How does a small helical protein grip a surface that is partly greasy and partly charged? The target, a Roadblock/LAMTOR2 domain-containing protein from Neisseriaceae, presents a helix rich in small and nonpolar residues, with charged side chains at either end and an acidic loop alongside. A binder has to cover the nonpolar stretch while leaving those charges a partner or access to water.

Target sequence: MFMNAQMIQLTLNELNASSEDILASALISNDGLPVVTALSADVDGDRVGGMTAALLSLGTRVTKELRCGNMNQVIVRGDEGYLLLLEANEEMVLVVTAKEDAKLGLILFQARSAIKNLWN

Starting minibinder, 69 residues: MTRVERVEAGFEALMNSPDLPDEEFERQFFDLRDQLVDVLVAGEITFDEFYEIHKKFRDARRARRAARQ

Predicted starting complex, target first:
Amino acid sequence: MFMNAQMIQLTLNELNASSEDILASALISNDGLPVVTALSADVDGDRVGGMTAALLSLGTRVTKELRCGNMNQVIVRGDEGYLLLLEANEEMVLVVTAKEDAKLGLILFQARSAIKNLWN
Amino acid sequence: MTRVERVEAGFEALMNSPDLPDEEFERQFFDLRDQLVDVLVAGEITFDEFYEIHKKFRDARRARRAARQ
Repeated sequence: MFMNAQMIQLTLNELNASSEDILASALISNDGLPVVTALSADVDGDRVGGMTAALLSLGTRVTKELRCGNMNQVIVRGDEGYLLLLEANEEMVLVVTAKEDAKLGLILFQARSAIKNLWN
Repeated sequence: MTRVERVEAGFEALMNSPDLPDEEFERQFFDLRDQLVDVLVAGEITFDEFYEIHKKFRDARRARRAARQ
């Protein structure tokens, strides 16, 4: 399956526009490489990649240690926003950041729709 | 030798293992990545140090994969 960076960028831009509560998104490989990003200019995509690699490492070990099966998402919630890290395929994750008052269910729906559009 | 230096040496040894089957190389790479995360979580290195080390060996892994296709 060919990955078209321009089509992926469009999908991320549409995801960010689908809700005023979505702040940013990026498609990042499991080894921490930003493949395509829709991040604000003051956010370093490579550093987000490193953070993602660390979260994947810890999340995978937590689900194994506590016998929760295969990890498919990480949710980190702070008092000014939250981060979603969603499995996009075997090698990539979709990272989404959202405002603290975003409705998680809606953001998850929008993010999963974007993932479906990446591969179709 | 510090723990981060031992992990870095492990990465270097892995990158210098041209005869290692790809599946075993991948297993060892992500095991070393997990060890580097342990060093970060223990507070033995900063995130900036983690990021630079991780980026270096991520890029080396990708170069190896590209050369073998």

Nothing here is measured: structures and outcomes alike are computed predictions.

The binder meets the target with helices 2 and 3. At the start, its V37, V41, F47 and F50 cover the target helix, while its D38, D48 and K55 form salt bridges with target R61, R47 and D46, respectively. Binder R58, R61 and R62 hold the loop around target D31. Each step changes the binder and is compared with the running best, initially the starting design.

Step 1. What does R33Q, in helix 2, do?

Prediction: The design ranks lower, and the change is dropped. Binder R33 lies against target S57, whereas the shorter, neutral glutamine hydrogen-bonds to the backbone of target N30. Binder R58 gains a salt bridge to target D46, but binder V37 and H54 lose their respective contacts with target L58 and A53. The new polar links apparently do not repay the lost packing here.

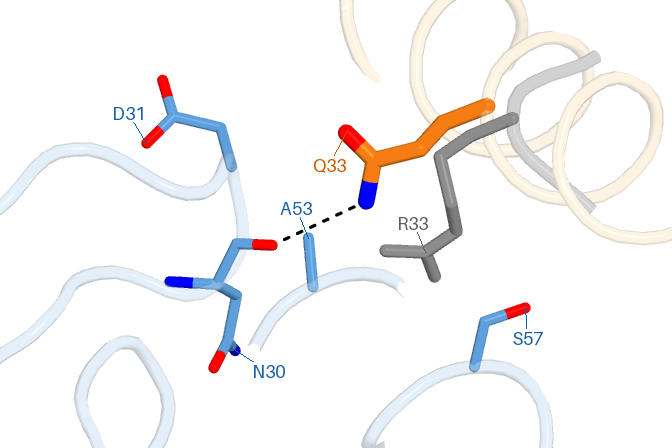
R33Q, with the old side chain gray, the new one orange, and target N30, D31, A53 and S57 blue. Each close-up shows one of several predicted models, with close polar atoms joined by dashes; only those that persist from model to model count as bonds in the text.

Step 2. What if R33M in helix 2 joins K55R and R58T in helix 3?

Prediction: Predicted affinity falls sharply, so the starting design stays. The original residues touch target S57, pair with target D46 and hydrogen-bond to the backbone of target G32, respectively. The variant cannot be placed reliably on the target, so its contacts are unknown, and no single change can be blamed.

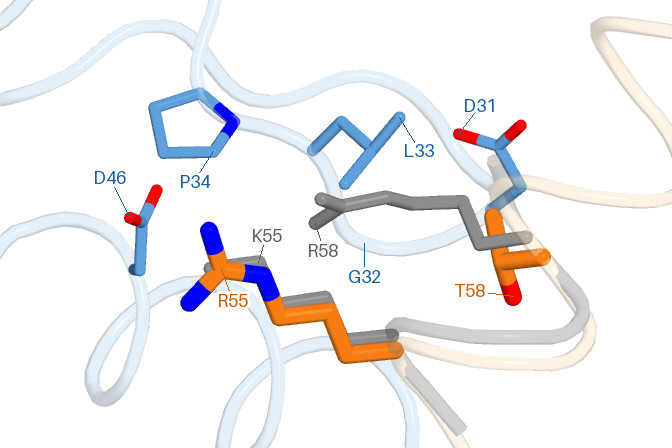
R58T and K55R with target D31, G32, L33, P34 and D46.

Step 3. How does D34E, which lengthens an acid in helix 2, fare?

Prediction: It ranks far lower and is set aside. Glutamate keeps the hydrogen bond to target S57 and turns a simple contact with target R61 into a salt bridge. However, binder F30, R33 and V37 lose contact with target D31, S57 and A54, respectively. The extra carbon may unseat helix 2, at a cost greater than the ion pair is worth.

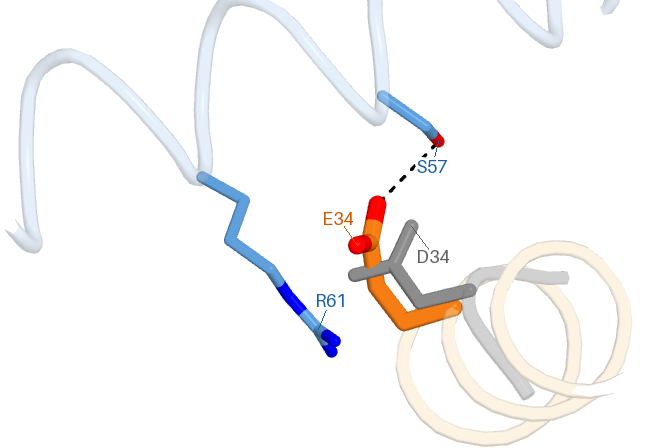
D34E beside target S57 and R61.

Step 4. Does A13E, in helix 1, alter the picture?

Prediction: The rank is about the same, and the change is not kept. Neither residue is in lasting contact with the target, so the added charge probably has no partner there.

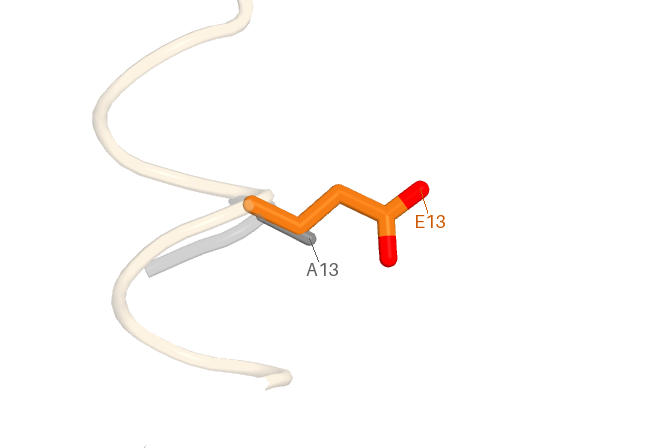
A13E, with no target residue near enough to draw.

Step 5. What follows from Y51L, in helix 3?

Prediction: This variant is predicted to bind more tightly and becomes the running best. Tyrosine rests against target D46 and R47, while leucine meets target R47 and G50. Glycine has no side chain and leaves the helix backbone exposed, so a compact aliphatic group may settle there more easily than a long aromatic one.

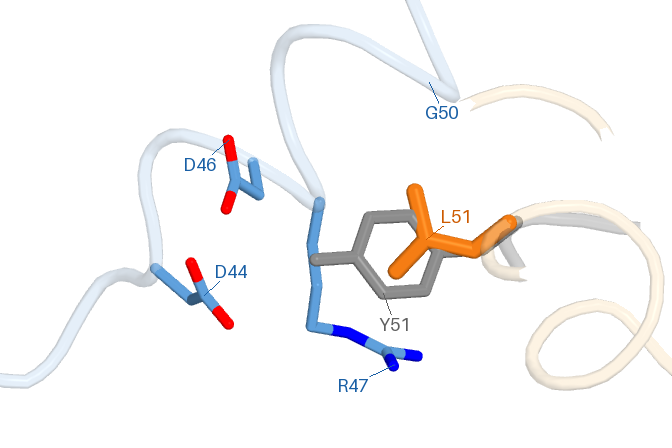
Y51L with target D44, D46, R47 and G50.

Step 6. With binder L51 in place, what does R33Q do?

Prediction: Predicted affinity falls steeply, and arginine stays. Contact with target S57 gives way to glancing contacts with target N30, D31 and A53. Binder K55 and R58 gain interactions with target D46, but binder F47 parts from target R47. Glutamine seems to find no firm hold in this setting.

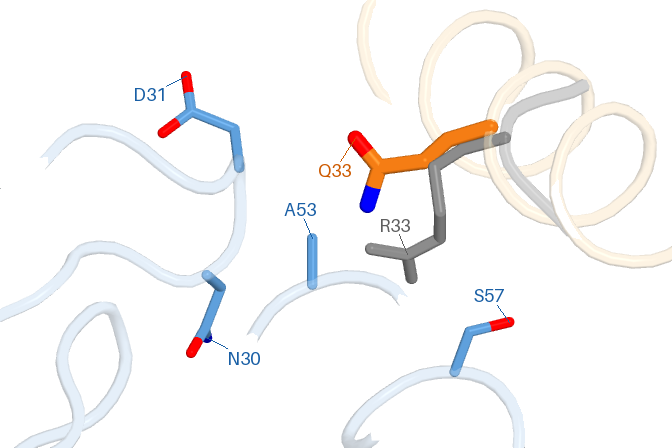
R33Q near target N30, D31, A53 and S57.

Step 7. And a nonpolar residue at the same position, R33L?

Prediction: The design ranks far lower, leaving the running best unchanged. Leucine gives up target S57 and only grazes target A53. Despite gains elsewhere in helix 3, binder F47 and F50 lose their respective contacts with target R47 and G50. A short, branched side chain may be a poor match for the space between the target's loop and helix.

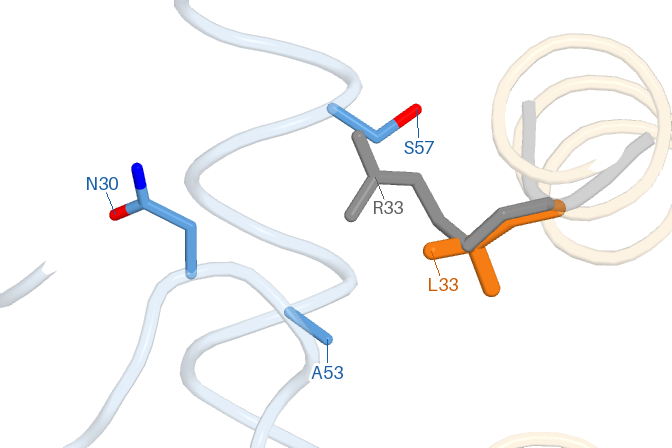
R33L with target N30, A53 and S57.

Step 8. What is the effect of H54L, in helix 3?

Prediction: Predicted affinity rises, and H54L joins Y51L in the running best. Histidine hydrogen-bonds to the backbone of target D31 and lies against target A53, whereas leucine merely brushes these and target G50. The gains appear in helix 2: binder F29 reaches target D31, binder F30 meets target N30, and binder R33 hydrogen-bonds to that asparagine's backbone. Leucine may help by letting its neighbours settle against the loop.

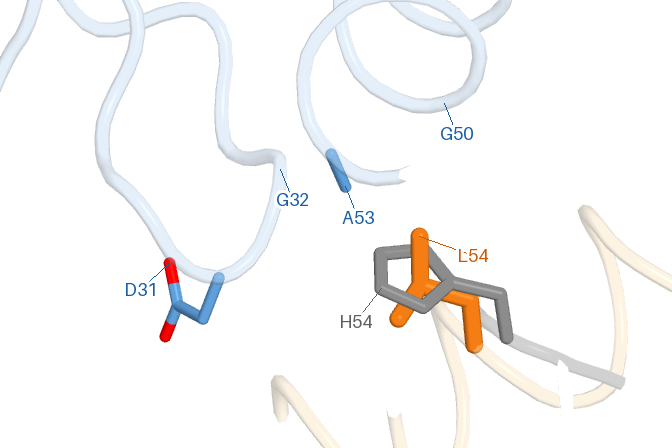
H54L among target D31, G32, G50 and A53.

Step 9. What comes of G10A, in helix 1?

Prediction: The rank holds about level, and glycine stays. Alanine generally favors a helix more than glycine does, but neither engages the target from this position.

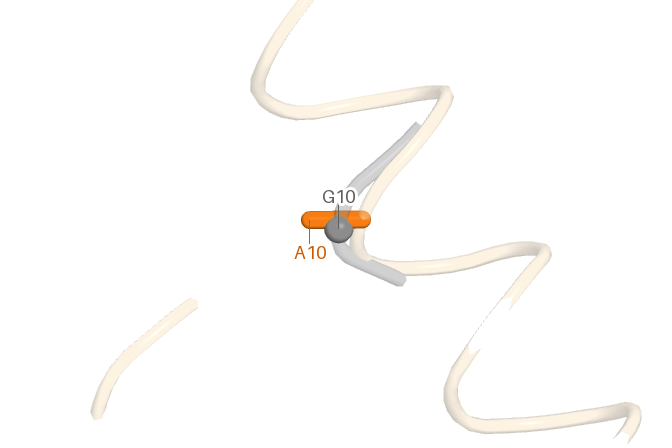
G10A, with no target residue within drawing range.

Step 10. How do F30T and R33S in helix 2 combine with K55R in helix 3?

Prediction: The variant is predicted to bind much more weakly and is discarded. Binder F30 lies against target N30 and D31, and binder R33 spans target N30 and S57. Their small replacements hold none of these. At binder position 55, arginine only skims target D46, where lysine makes a salt bridge. Any of these losses could matter, and their shares cannot be separated.

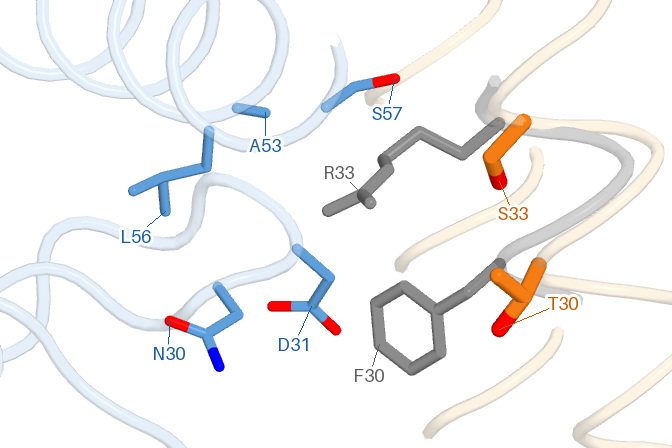
R33S and F30T with target N30, D31, A53, L56 and S57.

Step 11. What about L20I, in a binder loop?

Prediction: Predicted affinity is essentially unchanged, so leucine stays. Neither isomer holds on to the target. Binder F50 loses contact with target A54, with no evident cost.

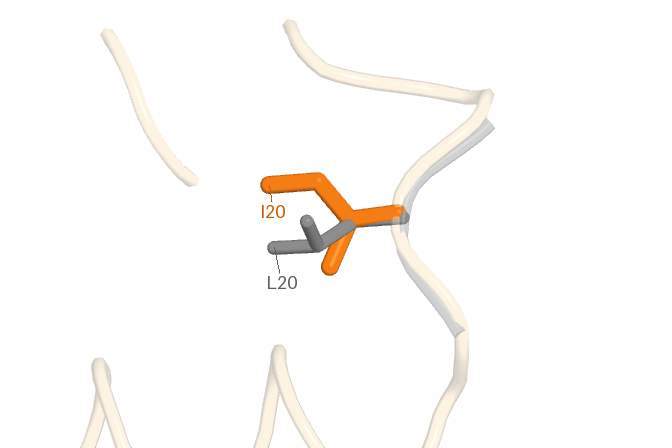
L20I, with no target residue close enough to show.

Step 12. Where does M15F, in helix 1, rank?

Prediction: It ranks about level with the running best and is not adopted at this step. The aromatic ring, like the flexible methionine it replaces, makes no persistent contact with the target.

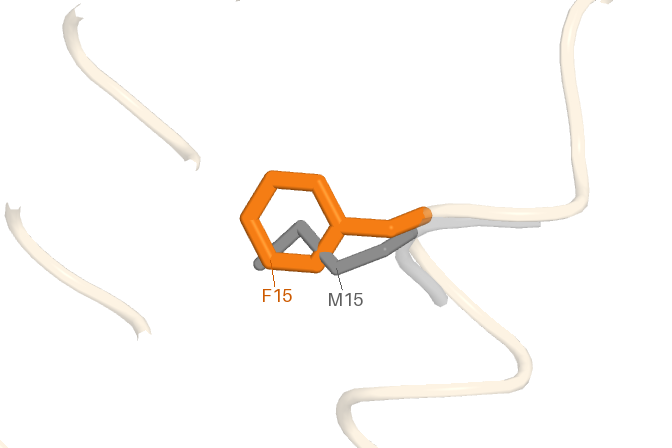
M15F, too far from the target for any of its residues to be drawn.

Step 13. What happens with F30L in helix 2, plus L54R and R58M in helix 3?

Prediction: The combination ranks far lower and is dropped. All the original residues touch target D31, binder L54 only lightly, and binder R58 also hydrogen-bonds to the backbone of target G32. Methionine's side chain cannot donate that bond, and arginine may crowd binder position 54. These remain guesses, because no dependable bound arrangement emerges.

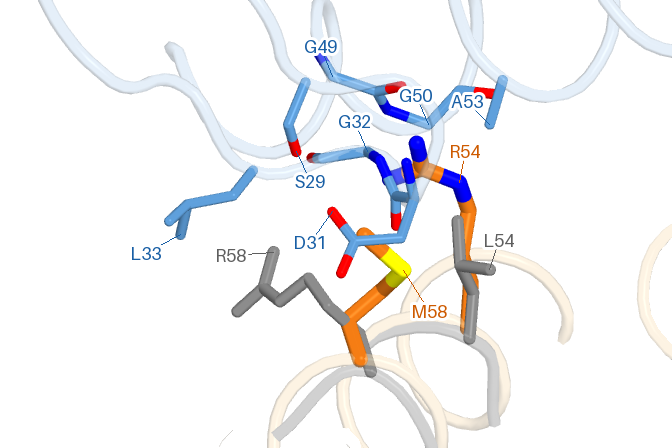
R58M and L54R, laid onto the earlier design's pose, with target S29, D31, G32, L33, G49, G50 and A53.

Step 14. Does V4A, early in helix 1, make a difference?

Prediction: The rank hardly moves, and valine is retained. Neither side chain has a regular partner on the target, which probably explains why trimming is tolerated.

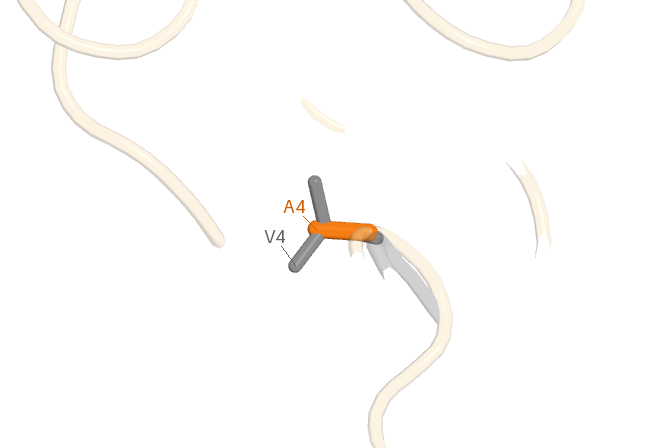
V4A, with no target residue near enough to appear.

Step 15. How does the design respond to K55H, in helix 3?

Prediction: It is predicted to bind far more weakly, so lysine stays. Histidine still touches target D46 but loses the salt bridge. Binder L51 also leaves target D46, and binder F29 leaves target D31. Histidine is shorter and mostly uncharged at neutral pH, suggesting that lysine's reach and charge both count here.

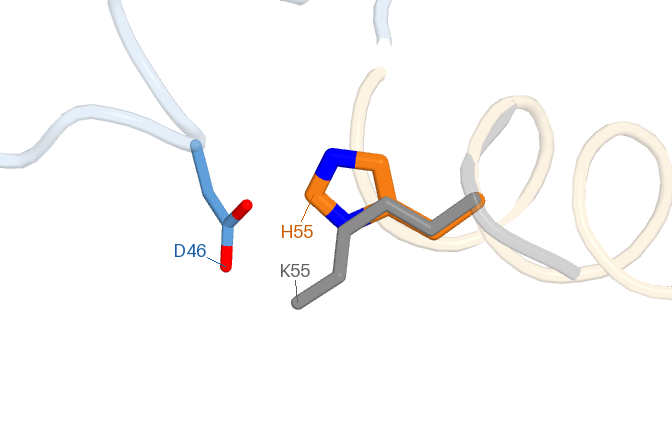
K55H beside target D46.

Step 16. What results from M15F in helix 1, together with R33Q and L40M in helix 2?

Prediction: The design ranks higher, and all three changes enter the running best. Glutamine keeps the hydrogen bond to the backbone of target N30 but gives up target S57. Binder M40 lightly touches target A54, where leucine has no lasting contact. Binder F29 and F50 lose target D31 and A54, respectively.

These contacts do not readily explain the gain. M15F alone is neutral, R33Q alone ranks lower in earlier designs that lack H54L, and L40M is never tried alone, so the credit belongs to the combination.

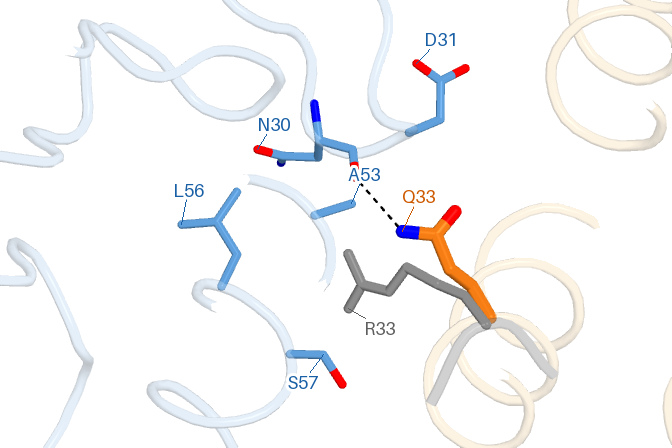
R33Q with target N30, D31, A53, L56 and S57.

Step 17. What do D22E and Q28R in helix 2 do alongside L54F in helix 3?

Prediction: Predicted affinity falls a long way, and none is kept. Binder positions 22 and 28 remain outside the interface. Phenylalanine presses against target G32, G50 and A53, replacing leucine's light touch. Meanwhile, binder F30 and Q33 lose their hold on target N30, and binder R65 loses a salt bridge to target E91. The ring may wedge helix 2 away from the loop, though its effect is not isolated.

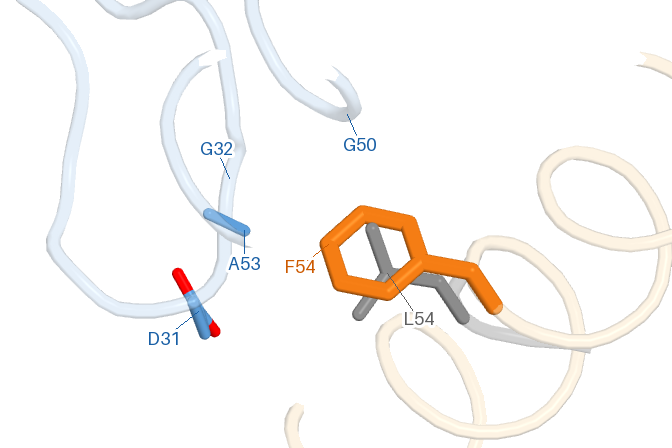
L54F among target D31, G32, G50 and A53.

Step 18. What if L51Y returns tyrosine to helix 3?

Prediction: This ranks far lower, and leucine remains. By now leucine contacts target D46 and R47, whereas tyrosine touches only the aspartate. Binder K55 loses both its packing and its salt bridge with target D46, and binder F50 shifts from target G50 to A54. The starting design accommodates both tyrosine and that bridge, so the ring may fit even less comfortably in the altered interface.

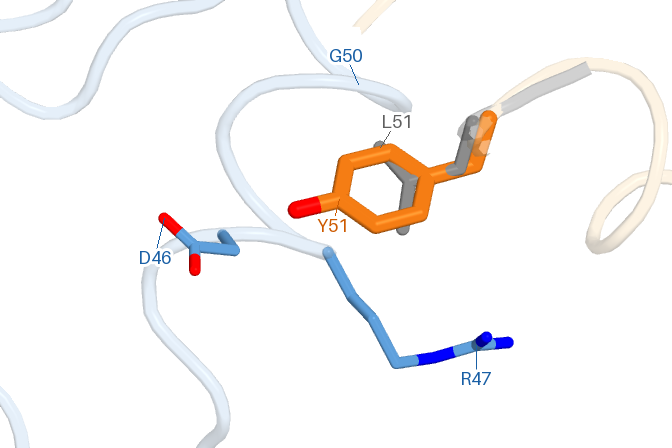
L51Y with target D46, R47 and G50.

Step 19. How does V37F, in helix 2, compare?

Prediction: The variant is predicted to bind much more weakly and is not kept. Valine and phenylalanine both lie against target A54, S57 and L58, so the contacts do not explain the result. The ring may simply be too bulky for a place where the helices approach closely.

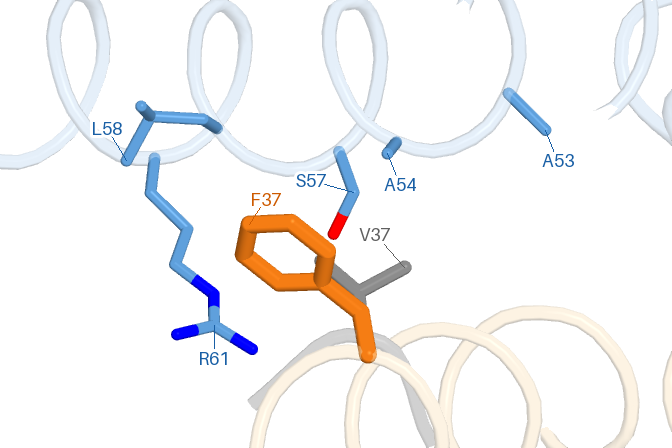
V37F with target A53, A54, S57, L58 and R61.

The overall best is the design from step 16, which carries M15F, R33Q, L40M, Y51L and H54L and ranks far higher than the start.

Final sequence: MTRVERVEAGFEALFNSPDLPDEEFERQFFDLQDQLVDVMVAGEITFDEFLEILKKFRDARRARRAARQ

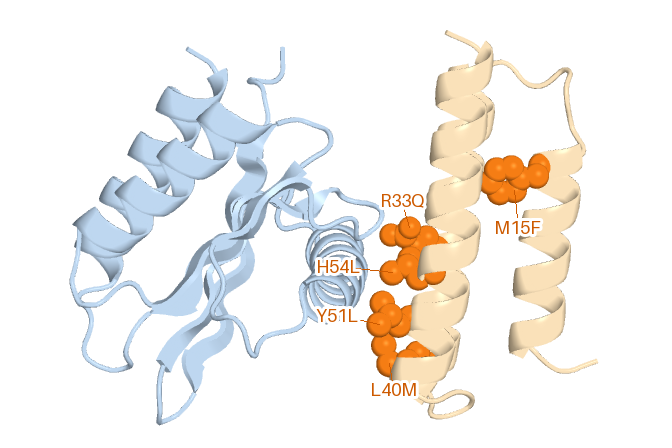
The whole final complex, with the target pale blue, the binder pale orange and side chains that differ from the start as orange spheres.

Along the target helix, the predictions favor nonpolar side chains of carefully matched size. Binder V37 suits target A54, S57 and L58, and binder L51 suits target D46 and R47; the aromatic alternatives tried rank lower. Leucine also outranks histidine at binder position 54, despite touching only lightly. Binder F47 and F50 cover the area around target G50, though neither is varied.

Around that patch, the predictions favor well-placed polar partners: lysine at binder position 55 for target D46, and the short aspartate at binder position 34 for target S57. The best design also retains untested salt bridges from binder D38 and D48 to target R61 and R47, and has another from binder R65 to target E91. The target's S29 to L33 loop is held by binder F30, Q33, R58, R61 and R62, with glutamine at binder position 33 favored only in the final combination.

The predictions argue against added bulk at binder positions 37, 51 and probably 54, a longer acid at 34, and histidine at 55. They also disfavor every combination tried that replaces binder F30 or R58. Single changes away from the interface make little difference, while at the interface a new contact is best judged by what happens to its neighbours.